Side-chain swaps in a nanobody against a LigA subunit domain

The binder covered a largely helical surface, with a short loop running through it, on an extradiol ring-cleavage dioxygenase LigAB LigA subunit domain-containing protein from Chloroflexota. All structures and outcomes here were computed, and none was measured in a laboratory.

Target sequence: MSVYAIHKLLWLSEEDSEFRARLQSDPEEAMKGFAFTAEEVQALRNGDVHTLHQWGVSNFLMRVMPMHGLFGMTNETYRERIGKESPRLQV

Starting nanobody: QVQLQESGGGLVQPGGSLRLSCAASGSTISDLALGWYRQAPGKQRELVAAIDSERITFYADSVKGRFTISRDNAKNTVYLQMNSLKPEDTAVYYCTAWTSSGFAKYWGQGTQVTVSS

Numbering runs sequentially along each chain and follows no antibody scheme. Swaps always refer to the binder, and each step was built on and compared with the incumbent, the best design up to then.

With F58W in CDR2, predicted affinity was similar to that of the starting design, which remained the incumbent. Both rings lay against target H7, W11 and L61. Elsewhere, gains in framework packing came with losses, including the salt bridge from binder D61 to target K8.

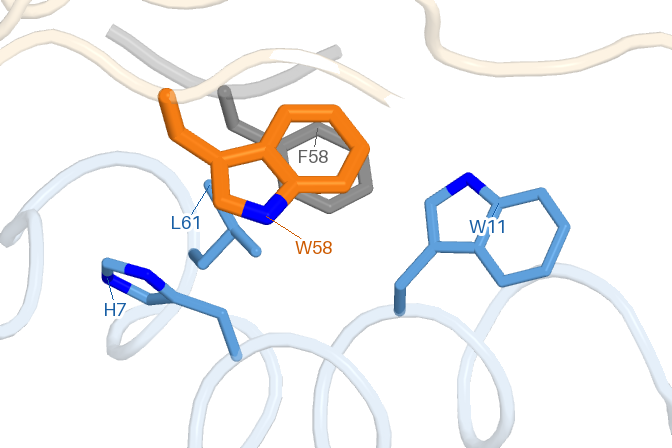
F58W beside target H7, W11 and L61, with the old side chain gray, the new one orange and target residues blue. In every panel, a dashed line is a polar contact in that particular model; the text follows the consensus of the predictions, so the two can differ.

The CDR2 swap D52E lowered predicted affinity. Aspartate had rested on target N59 and hydrogen-bonded to its backbone, whereas the glutamate variant could not be placed reliably. An extra methylene may have carried the same charge past its partner.

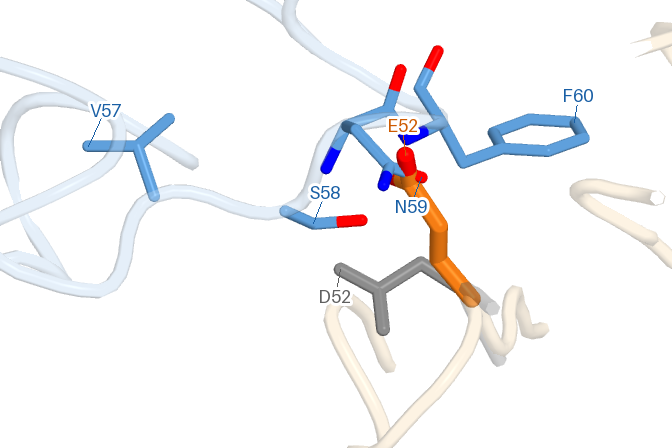
D52E overlaid on the earlier pose, near target V57, S58, N59 and F60.

For the binder carrying K105I in CDR3, predicted association was strongly disfavored. Lysine had formed a salt bridge with target E14, which isoleucine cannot do. The variant's position was uncertain, so the lost charge pair is only a likely cause.

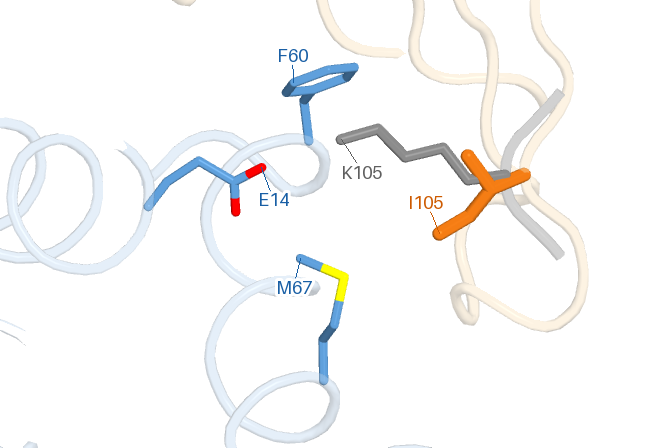
K105I overlaid on the earlier pose, near target E14, F60 and M67.

With S30R+S100D, predicted binding went up, and this design became the incumbent. Position 30 in CDR1 made no consistent contact as either residue. In CDR3, S100 had made none, but D100 formed a salt bridge with target R63 and a backbone hydrogen bond to R79. An acid suits this arginine-rich patch, although neither swap was tested alone.

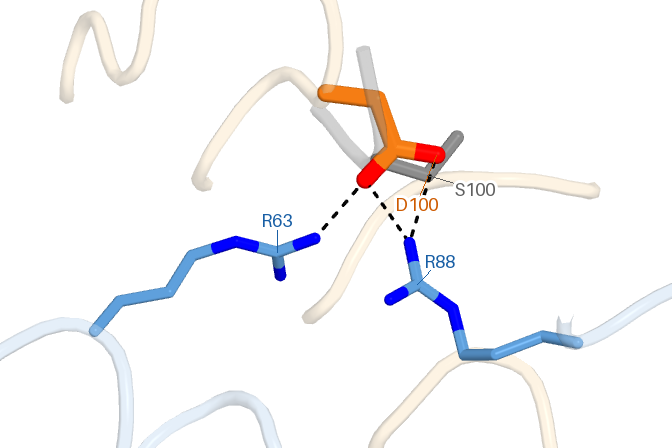
S100D with target R63 and R88.

After L34Y+D52M, the modelled complex weakened greatly. L34 in CDR1 had only grazed target F60, while D52 had bonded to the N59 backbone, a role methionine is ill suited to. No dependable binding arrangement emerged, and the swaps' effects could not be separated.

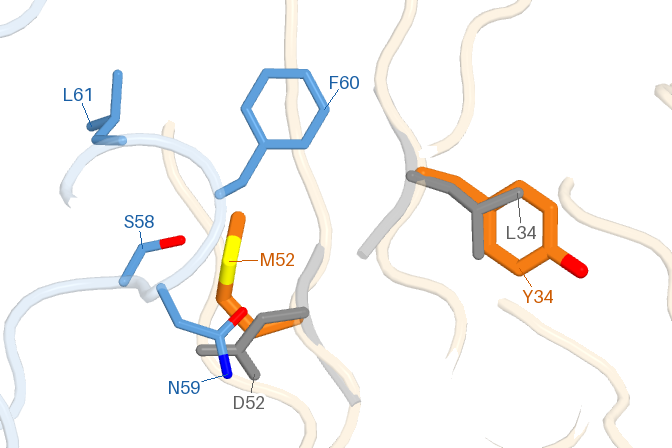
L34Y+D52M overlaid on the earlier pose, near target S58, N59, F60 and L61.

Under E54D+F103T, the predicted interface became neither stronger nor weaker, and the incumbent stayed. In CDR2, D54 kept the hydrogen bond to target H53 and added a salt bridge to R88, though it sat near the like-charged E85. In CDR3, F103 had packed against target R63, N75, Y78 and R79, whereas threonine only brushed N75. A gain and a loss may have cancelled.

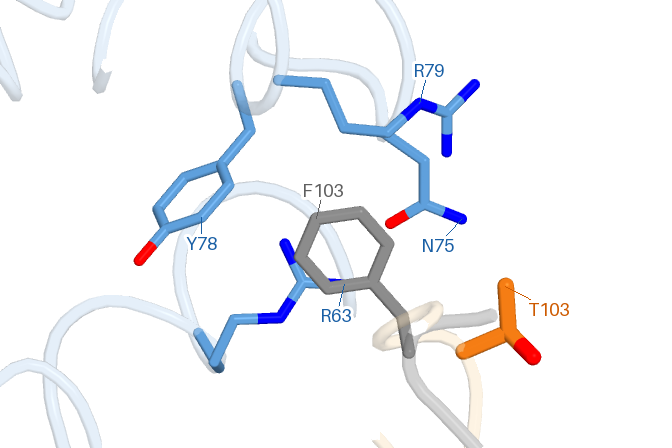
F103T with target R63, N75, Y78 and R79.

The L34F+F103M variant had lower predicted affinity than the incumbent. Position 34 remained at the edge of target F60. Methionine at 103 kept N75 and R79 but lost R63 and Y78, suggesting that a flexible chain covered this patch less well than a ring, though L34F may also have contributed.

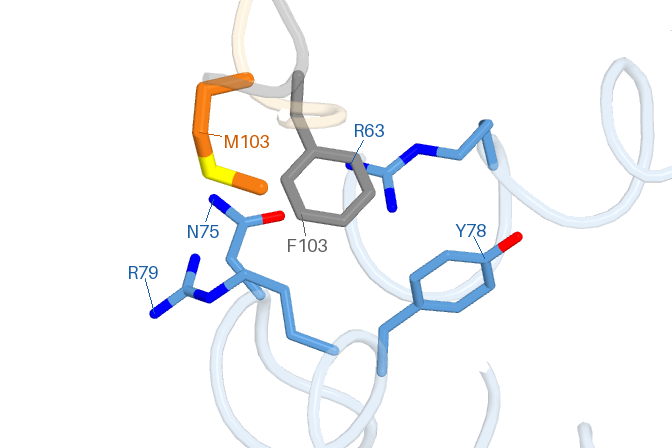
F103M with target R63, N75, Y78 and R79.

The CDR3 swap W98Y raised predicted affinity and was carried forward. Tyrosine lay against target F60, R63 and M67, as tryptophan had. Binder L47 and I56 gained packing on target L61 and G56, respectively, and binder G102 gained a backbone hydrogen bond to R63, while binder E54 lost its bond to H53. The smaller ring may have let the loops settle more closely.

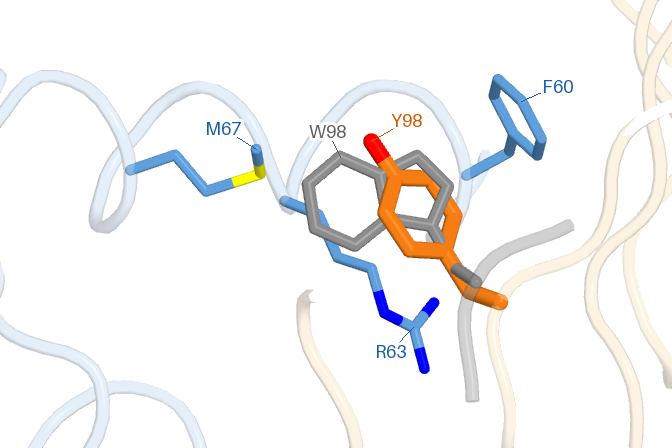
W98Y with target F60, R63 and M67.

For the binder carrying Y98E, predicted association was far less favorable. Tyrosine's contacts with target F60, R63 and M67 gave way to an uncertain placement. Despite the nearby arginine, a carboxylate was probably a poor substitute for a ring between phenylalanine and methionine.

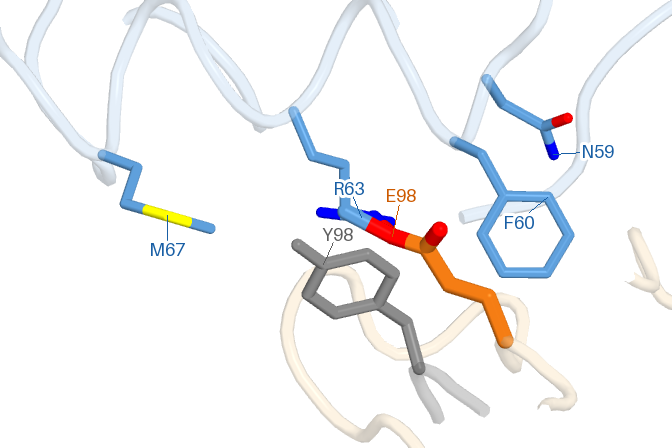
Y98E with target N59, F60, R63 and M67.

With Y98G, predicted binding fell sharply. Glycine offered no side chain to those three target residues, and the binder could not be positioned with confidence. Removing the ring likely left a gap and loosened CDR3.

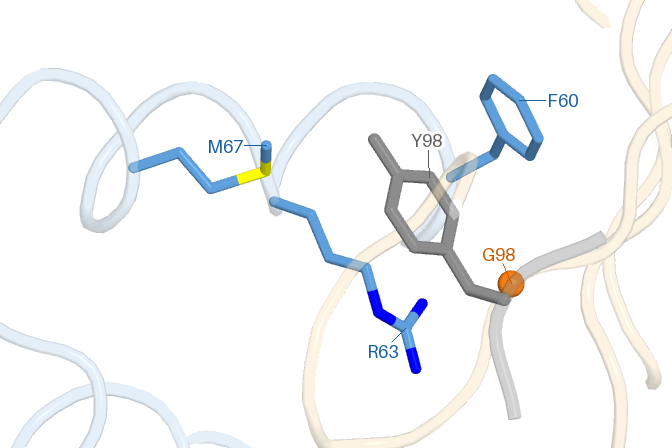
Y98G overlaid on the earlier pose, near target F60, R63 and M67.

Owing to F103Q, the modelled complex became much weaker. Phenylalanine by now reached target R63, P66, M67, N75, Y78 and R79, and glutamine retained only N75. Binder L47 also lost target L61. Reduced packing was the likely cost, although threonine had been tolerated alongside E54D in an earlier incumbent.

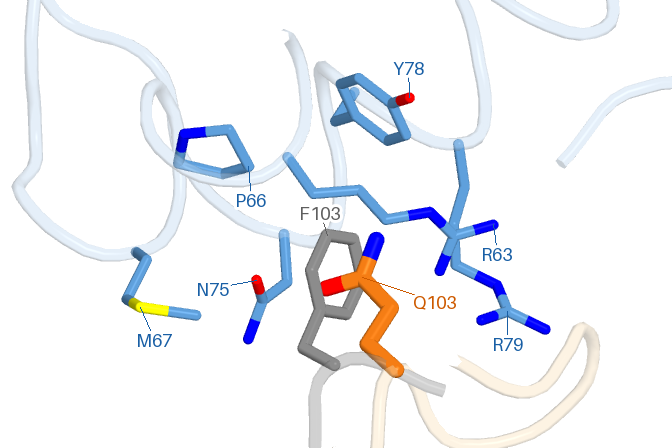
F103Q with target R63, P66, M67, N75, Y78 and R79.

Under G102T in CDR3, the interface was predicted to become far weaker. Glycine's backbone hydrogen bond to target R63 disappeared, threonine merely skimmed R79, and binder F103 lost target M67. A branched side chain may have prevented a loop shape available to glycine.

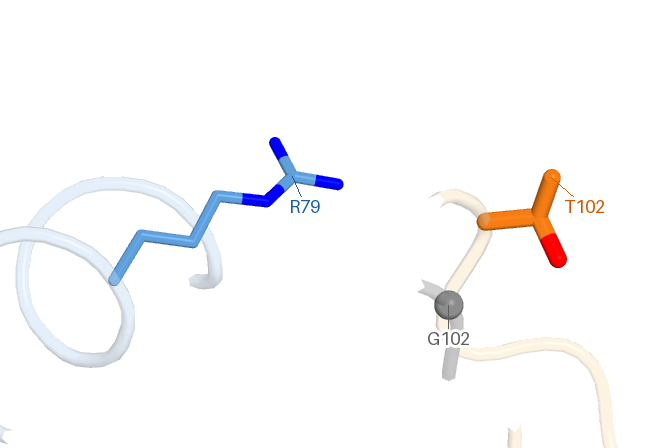
G102T with target R79.

The E54L variant had much lower predicted affinity than the incumbent. Glutamate had scarcely reached target H53, whereas leucine packed on H53 and P87. In CDR3, however, S101 lost its backbone bond to target R79 and F103 lost M67. The local contacts did not explain the drop, though an acid may suit the vicinity of target R88, as D54 had suggested.

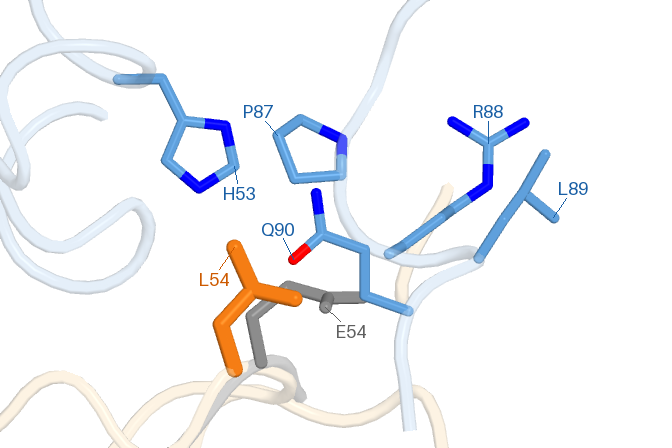
E54L with target H53, P87, R88, L89 and Q90.

The swap T96P, at the base of CDR3, cut predicted affinity severely. Threonine had made only marginal contact with target F60, and the proline variant had no reliable placement. Proline lacks a backbone NH and may have distorted the strand leading into the loop.

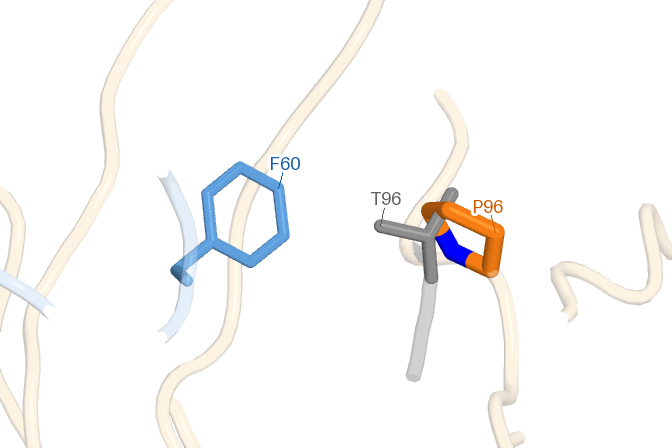
T96P with target F60.

For the binder carrying D52T+I56T in CDR2, predicted association was heavily disfavored. D52 had hydrogen-bonded to target H53 and the N59 backbone, and I56 had covered target H53, G56, V57 and S58. The variant's position was unresolved. Both swaps altered contacts with the same target loop, so neither could be blamed alone.

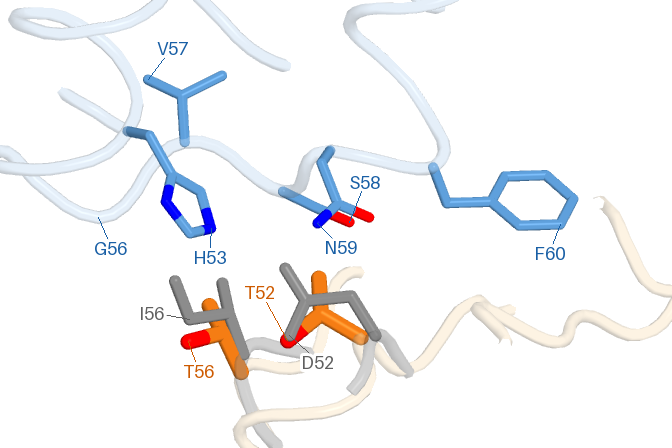
D52T+I56T overlaid on the earlier pose, near target H53, G56, V57, S58, N59 and F60.

With I56H, predicted binding rose greatly, giving a new incumbent. Isoleucine had only packed against the target. Histidine kept the packing on target H53, G56 and S58 and added hydrogen bonds to H53 and to the backbones of H53 and V57. Binder E54 gained packing on H53, while Y98 lost target M67. The polar ring probably satisfied backbone groups that a hydrocarbon could only cover.

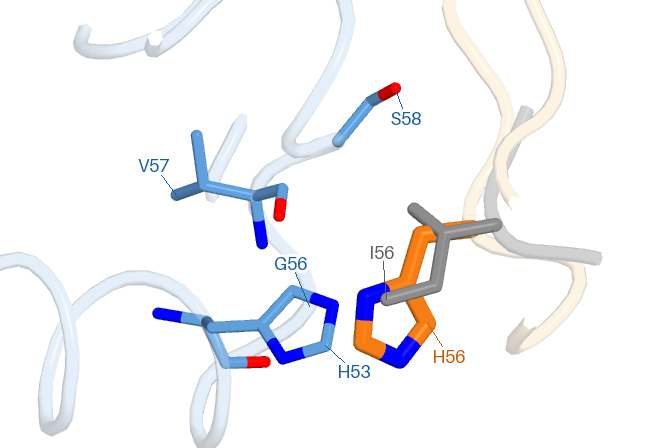
I56H with target H53, G56, V57 and S58.

After T96S+F103W, the modelled complex weakened. Serine, like threonine, hardly met target F60. Tryptophan kept the contacts of F103 except target M67. The larger ring may have fitted less well, but the serine could also have been responsible.

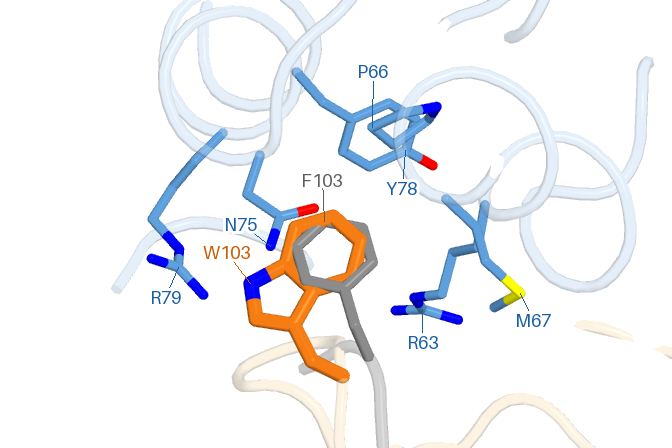
F103W with target R63, P66, M67, N75, Y78 and R79.

The best design overall carried S30R+I56H+W98Y+S100D. Its interface was modelled with confidence, and its predicted binding was far better than the start's. D100 was not among its interface contacts, so the salt bridge seen earlier may not have lasted.

Final nanobody: QVQLQESGGGLVQPGGSLRLSCAASGSTIRDLALGWYRQAPGKQRELVAAIDSERHTFYADSVKGRFTISRDNAKNTVYLQMNSLKPEDTAVYYCTAYTDSGFAKYWGQGTQVTVSS

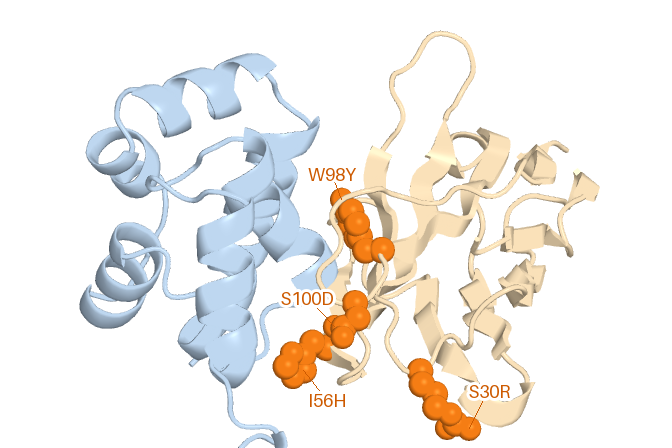
The final complex, with the target pale blue, the binder pale orange and side chains that differ from the start as orange spheres.

Against this target, the predictions favored a CDR2 that hydrogen-bonds along the stretch from target H53 to N59, with a short aspartate at binder 52 and histidine at 56. In CDR3 they favored tyrosine at 98 against target F60 and R63, glycine at 102 for a backbone bond to R63, phenylalanine at 103 across the patch from R63 to R79, and lysine at 105 opposite E14. Either phenylalanine or tryptophan at binder 58 served against target H7, W11 and L61. Support for aspartate at 100 came only from a paired swap. Framework residues were never varied but also carried the interface, with binder L47 on target W11 and F60, Y37 bonded to E14, and D61 paired with K8. The predictions argued against lengthening D52, removing the ring at 98, and introducing leucine at 54, proline at 96, threonine at 102, glutamine at 103 or isoleucine at 105.